Target, mannan endo-1,4-beta-mannosidase from asterids: MDILARVAIDVHYYNLFSSMFNSFTVEQHIEYVNSNRSAQLSEITTSNGPLTFVGEWVAALPVIDARKEEYYRKEDYQTFADAQLQVFNQATFGWAYWGLKTVNNYWNLEWMINNGYIKL

Starting nanobody, numbered sequentially along its chain: QVQLVESGGGLAQAGGSLRLSCAASGRTLSNSPSAWFRQPPGKEREFVAAGNLGGGFRYYADSVKGRFTISRDNAKNTVYLQMNSLKPEDTAVYYCAAERPGGFFHSEDSFYWGQGTQVTVSS

Predicted complex (target, then binder):
């Protein structure tokens, strides 16, 4: 086993934290995942390079109103999560959802699974 | 290391046109989204347009939709913003941006930024 087989590139992908993502519709978020995130991950994932790991991601979508009013349908979260899972399956070391048991529901993987937002 | 340099800014009259250019070096733009942002005087930086040529993805902020067009010349490694029907509210410093591969951060710090080019639209 050569030294590169013991190293992983850790990437964090959020469709949050920018005015670009705040401006997207759900369809544009999903298209960004299927085109841009897929291309970004493919670029770093090579047969002879380090393993790749999506070490942070969530199925949360941008919410402009800080009072947590729902802007999106449940189906929107489900399709966004599914698109990310399909793309991040390209990572050769795997992925980690950012938050298993947190107070923010869309950052809480356990809540998302138990309430039918994410199916693994 | 990626370096982005904007050009083509300046003074325009309302209803006029300008074309901004963003020359990239270090990393090709073929695999990364290309985006334009702007910062109006006294306001936070805001999204203007994004896209890539390979995926056919083109997205515009509502305030510029139908007036601005993002495009790319792969041979010159250059991204353009064609701005038509300019309005005084388009006055801003315009920045081009490319997302870093690897996504190190949770913020717009995960972008490479140009130095910006001033666009001033007078009435």

All structures and effects on binding were computed from predicted complexes, and none was measured.

## Variant 1: S32Y

The complex bearing S32Y was predicted to be tighter than the starting one. Neither serine nor tyrosine at this CDR1 position touched the target steadily, so the benefit was probably indirect. Nearby, binder Asn31 gained contact with target Glu43 and binder Pro33 with target Gln40, while the backbone of binder Leu53 hydrogen-bonded to target Asn36. This became the parent sequence.

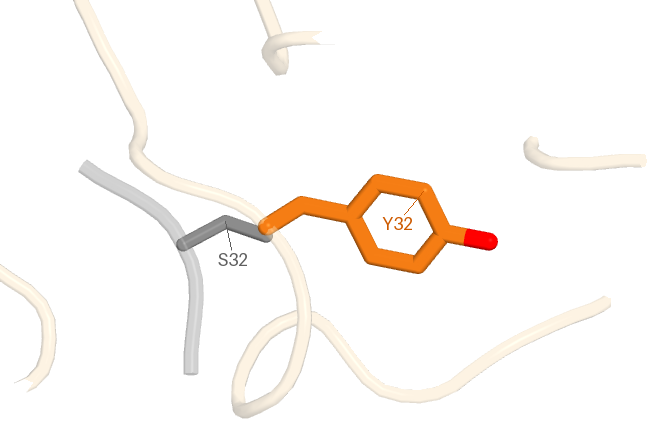
S32Y, with the old side chain gray and the new one orange; target residues, blue in close-ups, are too distant to appear here. These views use one predicted model apiece and draw its polar contacts as dashes; the description keeps to bonds found in a majority of the models.

## Variant 2: P33K

Once P33K was made, the binder was expected to grip the target far more loosely than the parent sequence did. In CDR1, Pro33 had rested against target Asn36 and Gln40, and the variant could not be placed reliably. A long, charged lysine may have fitted poorly against this helix.

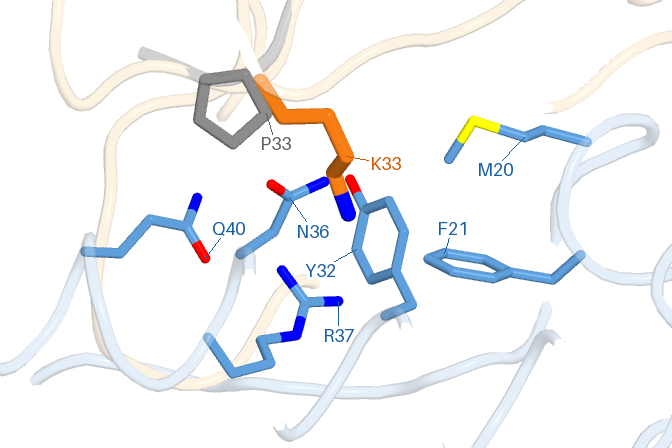
P33K laid onto the parent pose, near target Tyr32, Asn36, Arg37 and Gln40.

## Variant 3: F111S

Following F111S, predicted binding was far weaker. Phe111 in CDR3 had packed against target Met20, and with serine no dependable pose emerged. A small polar side chain presumably could not replace the ring's hydrophobic contact with methionine.

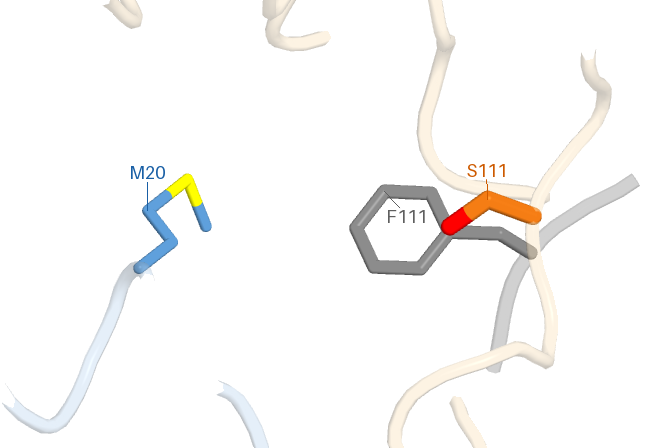
F111S beside target Met20.

## Variant 4: E99D/H106G

With E99D/H106G, both in CDR3, the modelled hold on the target loosened greatly. Glu99 had formed a salt bridge with target Arg37 and hydrogen bonds with target Tyr32 and Gln40, whereas His106 had only grazed target His12 and Glu56. The variant's pose was uncertain. Aspartate may have been too short for that polar network, although the substitutions were not separated.

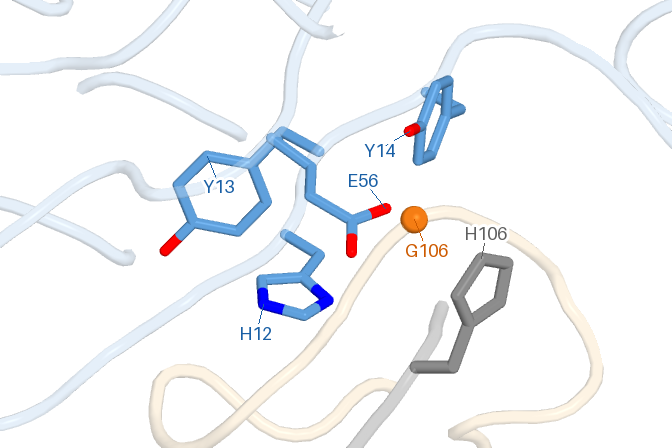
H106G laid onto the parent pose, with target His12, Tyr13, Tyr14 and Glu56.

## Variant 5: G51N

The predicted effect of G51N was neither stronger nor weaker binding. Both residues at this CDR2 position merely brushed target Asn36. Binder Pro33 lost its contact with target Gln40 at no evident cost, and the substitution was not kept.

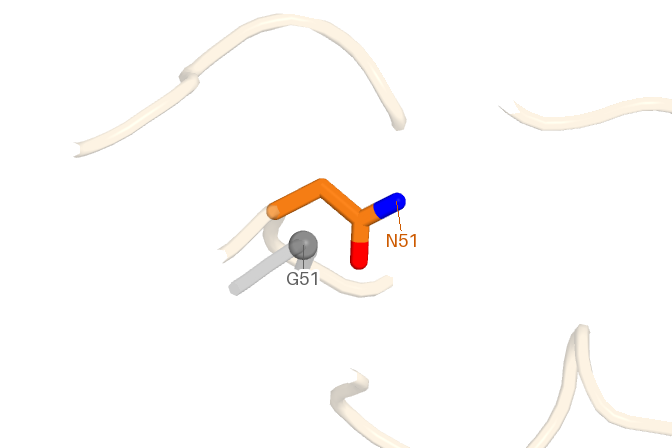
G51N, with no target residue near enough to be drawn.

## Variant 6: N31R/E99I

In the prediction, the N31R/E99I variant seemed to bind far less strongly than the parent sequence. Binder Asn31 had lain against target Glu43, and the variant had no trustworthy pose. Isoleucine could not supply the salt bridge or side-chain hydrogen bonds of binder Glu99, a plausible cause, though the arginine may have contributed.

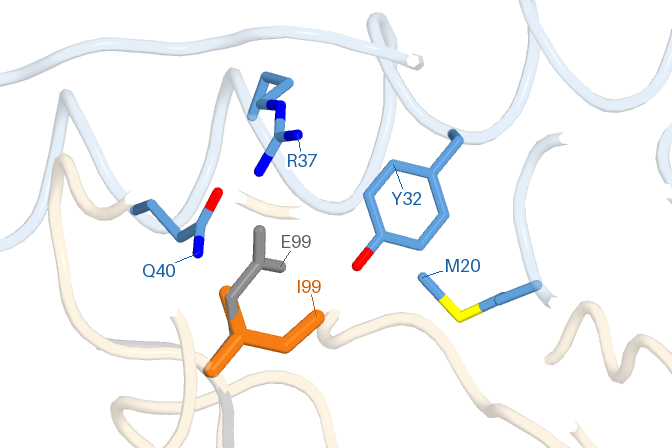
E99I laid onto the parent pose, with target Met20, Tyr32, Arg37 and Gln40.

## Variant 7: E99H

The complex bearing E99H was predicted to be far looser than that of the parent sequence. Replacing binder Glu99 alone was enough to leave the pose unresolved. Histidine can hydrogen-bond but lacks a negative charge, suggesting that the site formed by target Tyr32, Arg37 and Gln40 needed a carboxylate.

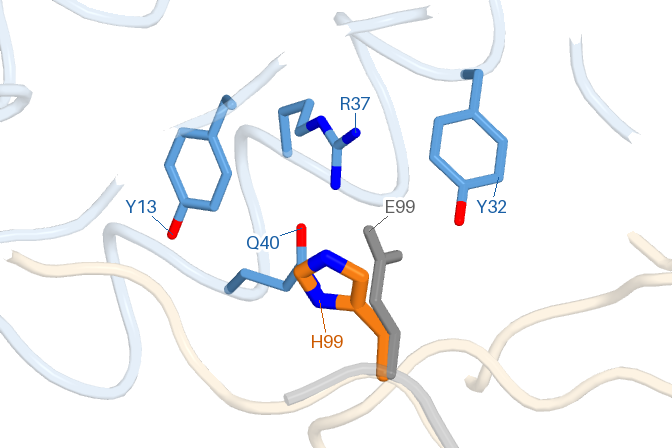
E99H laid onto the parent pose, with target Tyr13, Tyr32, Arg37 and Gln40.

## Variant 8: N52Y

Once N52Y was made, the binder was expected to grip more loosely than the parent sequence did. Asn52 in CDR2 had touched target Ser35, while tyrosine reached target Phe24, Tyr32 and Asn36. Binder Phe104 gained a backbone hydrogen bond to target His12, but binder Pro33 and Tyr59 lost contact with target Gln40 and Tyr32, respectively. The ring may have displaced its neighbours from the helix.

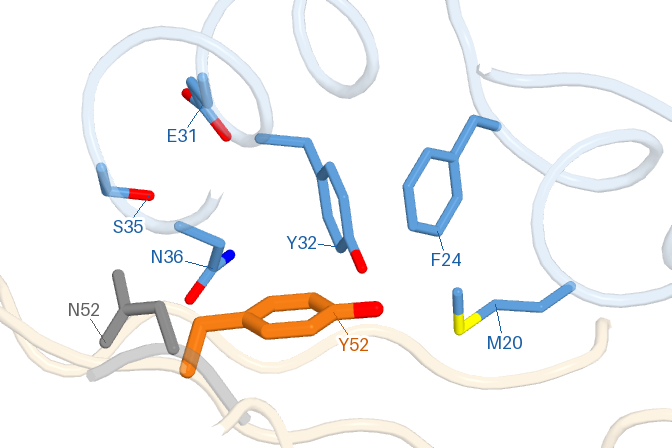
N52Y among target Phe24, Tyr32, Ser35 and Asn36.

## Variant 9: G102A

Following G102A, the binder was predicted to bind about as strongly as before. Gly102 in CDR3 had skimmed target Val11, and alanine added only faint contacts with target Ile9 and Ile44. Binder Asn31 and Phe104 came away from target Glu43 and Asp10, respectively. Glycine was retained.

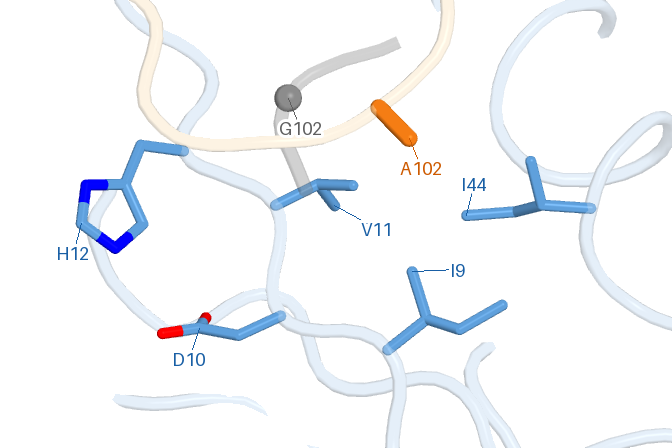
G102A near target Ile9, Val11 and Ile44.

## Variant 10: P33L/H106G

With P33L/H106G, the computed hold loosened. Binder Leu33 still touched target Asn36 but exchanged target Gln40 for Met20 and Tyr32, and binder Gly106 made no steady contact. Binder Leu53 lost its backbone bond to target Asn36 and its packing against target Ala39, while binder Tyr59 left target Tyr32. The bulkier Leu33 may have pushed CDR2 away, but its effect was not isolated.

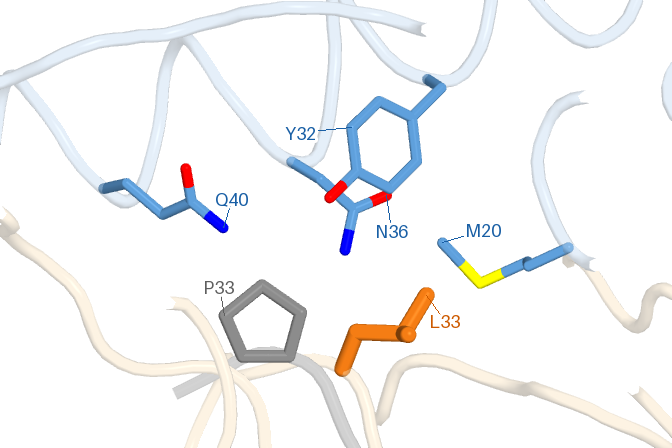
P33L with target Met20, Tyr32, Asn36 and Gln40.

## Variant 11: F104N

The predicted effect of F104N was stronger binding. Phe104 in CDR3 had leaned on target Asp10, an unpromising partner for a hydrophobic ring. Asn104 instead paired backbone to backbone with target His12, hydrogen-bonded to the backbone of target Tyr14 and packed against that residue. Binder Gly102 also gained a backbone bond with target His12, and binder Phe105 and His106 met target His12 and Phe17, respectively. The smaller polar residue apparently let CDR3 settle along the target's main chain. This became the parent sequence.

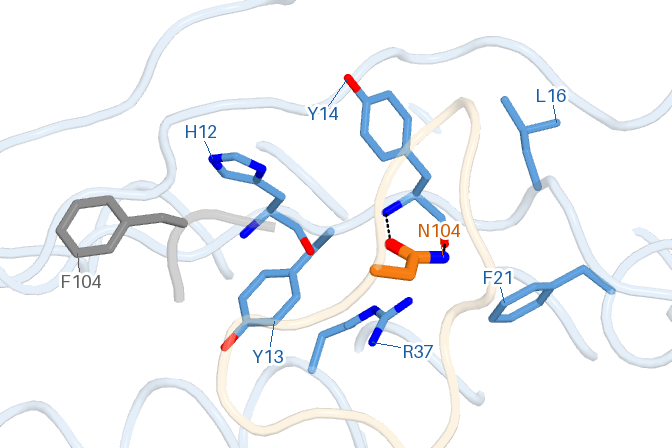
F104N, with the old binder laid onto the new pose, near target His12, Tyr13 and Tyr14.

## Variant 12: N52S/L53N

As modelled, the N52S/L53N variant seemed to bind far less strongly than the parent sequence. Binder Asn52 had hydrogen-bonded to target Ser35 and Asn36, and binder Leu53 had held target Asn36 through its backbone while covering target Ala39. Both replacements made only glancing contact. In CDR3, Gly102 and Asn104 lost hydrogen bonds, and new backbone bonds from Arg100, Pro101 and Gly103 evidently did not compensate. Neither substitution could be blamed alone.

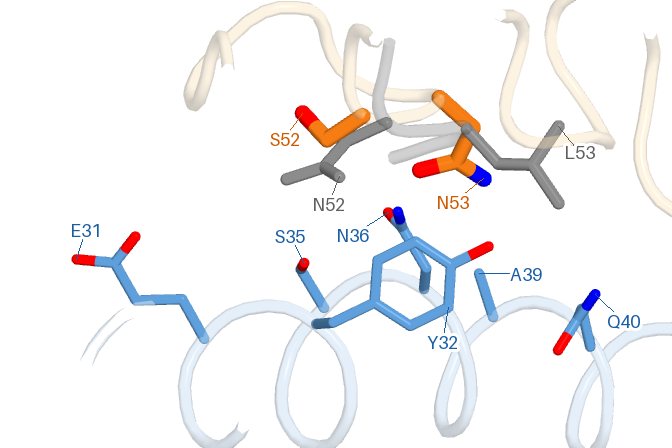
N52S/L53N with target Ser35, Asn36 and Ala39.

## Variant 13: S34T/F105Y

The complex bearing S34T/F105Y was predicted to be tighter than that of the parent sequence. Position 34 in CDR1 had no steady contact before or after, and Tyr105 in CDR3 gave up the phenylalanine's contact with target His12. Elsewhere, binder Asn31 gained a hydrogen bond to target Glu43, the backbone of binder Pro101 bonded to target Tyr13, and binder Ser107 replaced His106 against target Phe17. The benefit was probably indirect and could have come from either substitution. Both entered the parent sequence.

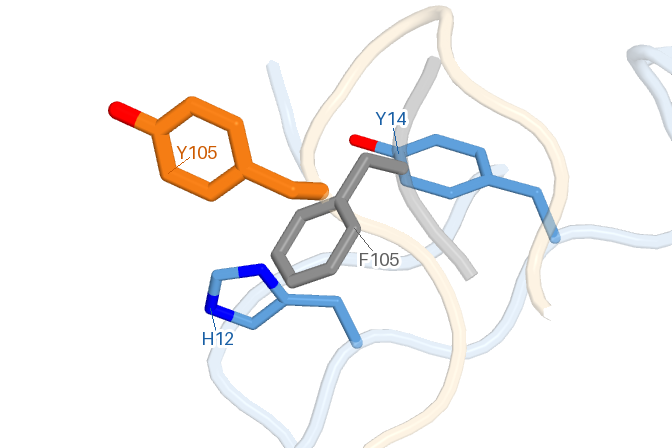
F105Y near target His12 and Tyr14.

## Variant 14: P101V

Once P101V was made, the expected grip was looser than that of the parent sequence. Binder Val101 kept the backbone bond to target Tyr13 and added packing against target Gln40 and Glu43. Binder Arg100 and His106 gained hydrogen bonds, but binder Gly102 and Asn104 lost their backbone pairing with target His12, and the Asn104 bond to target Tyr14 also went. Proline's rigidity may have held CDR3 in register.

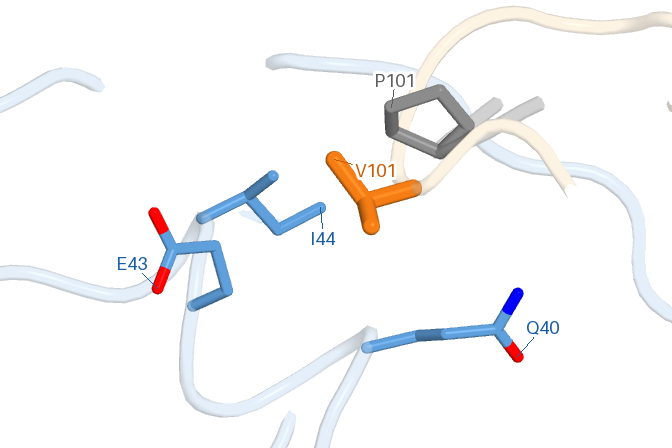
P101V with target Gln40, Glu43 and Ile44.

## Variant 15: P33F/Y105W

Following P33F/Y105W, predicted binding was far weaker. Binder Phe33 touched target Met20, Tyr32 and Asn36 but no longer Gln40, while binder Trp105 gained packing and a backbone bond with target His12. Binder Asn31 and Leu53 lost their hydrogen bonds to target Glu43 and Asn36, and binder Asn52 its packing against target Ser35. Crowding at position 33 was plausible, though this pair could not establish it.

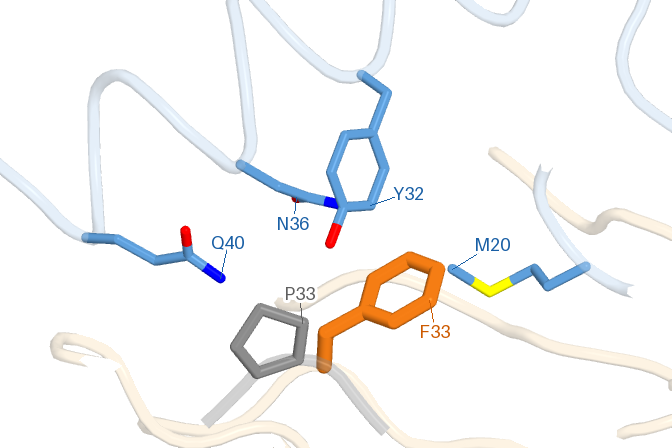
P33F with target Met20, Tyr32, Asn36 and Gln40.

## Variant 16: Y105V

With Y105V, the predicted hold was essentially unchanged. Neither binder residue contacted the target steadily, suggesting that a ring was dispensable here. The parent sequence kept tyrosine.

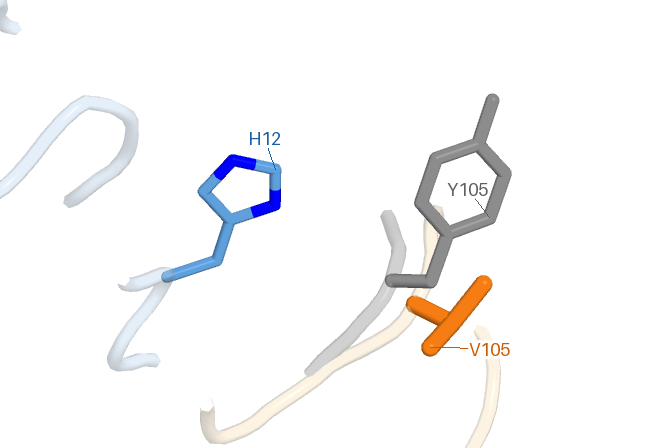
Y105V near target His12.

## Variant 17: P33Y

The predicted effect of P33Y was far weaker binding. Tyrosine left target Gln40 and lay against target Met20, Phe24, Tyr32 and Asn36. Despite gains that included a salt bridge from binder Arg27 to target Glu43, binder Asn31, Asn52 and Leu53 lost the same contacts as with P33F/Y105W. Bulk at position 33 thus appeared sufficient to unseat CDR1 and CDR2.

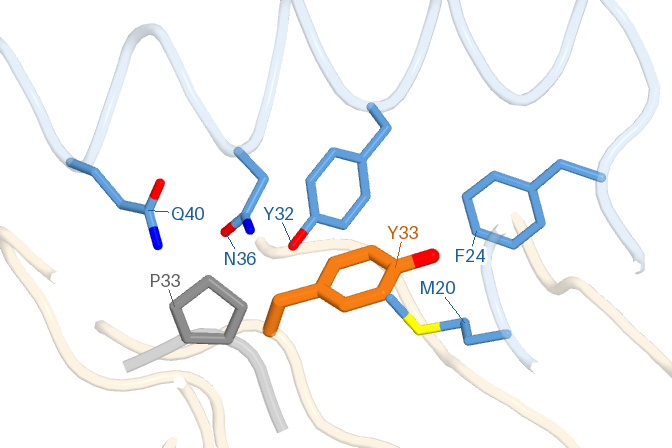
P33Y with target Met20, Phe24, Tyr32, Asn36 and Gln40.

## The resulting design

The best design was variant 13, carrying S32Y/S34T/F104N/F105Y. It was predicted to bind far more strongly than the starting nanobody, with a confidently modelled interface.

Its sequence: QVQLVESGGGLAQAGGSLRLSCAASGRTLSNYPTAWFRQPPGKEREFVAAGNLGGGFRYYADSVKGRFTISRDNAKNTVYLQMNSLKPEDTAVYYCAAERPGGNYHSEDSFYWGQGTQVTVSS

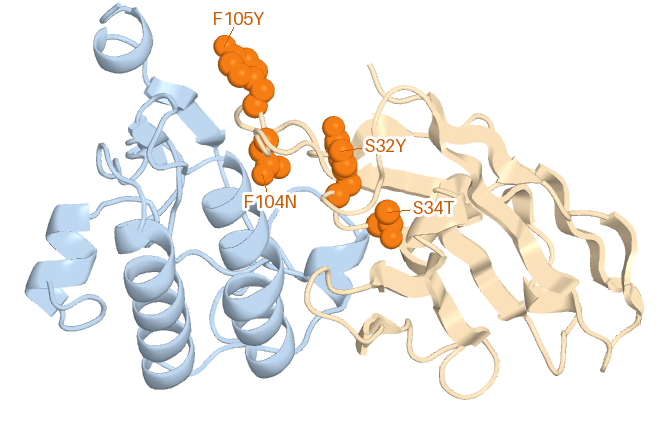
The final complex, with the target pale blue, the binder pale orange and the side chains that differ from the start as orange spheres.

## What this target wants from a binder

Along the target's helical face, the predictions favored glutamate at binder position 99, bonded to target Tyr32, Arg37 and Gln40, and a compact proline at 33 against target Asn36 and Gln40. They also favored keeping the binder's polar Asn52 at target Ser35 together with its nonpolar Leu53 at target Ala39. The binder's aromatic Phe111 mattered at target Met20, and its Phe37, Phe47 and Tyr59 added packing around target Met20 and Phe24, although those three were never varied.

Along target His12 to Tyr14, the predictions favored main-chain hydrogen bonds from CDR3, supported by a rigid Pro101 and a small polar Asn104. Binder Tyr32 and the Thr34/Tyr105 pair appeared to help indirectly, and position 105 tolerated valine. The changes to avoid in the binder were replacing Glu99, enlarging position 33 or 52, and trading Phe111 for a small polar residue. Added packing generally did not improve predicted binding when it cost the established backbone bonds to target His12 or Asn36.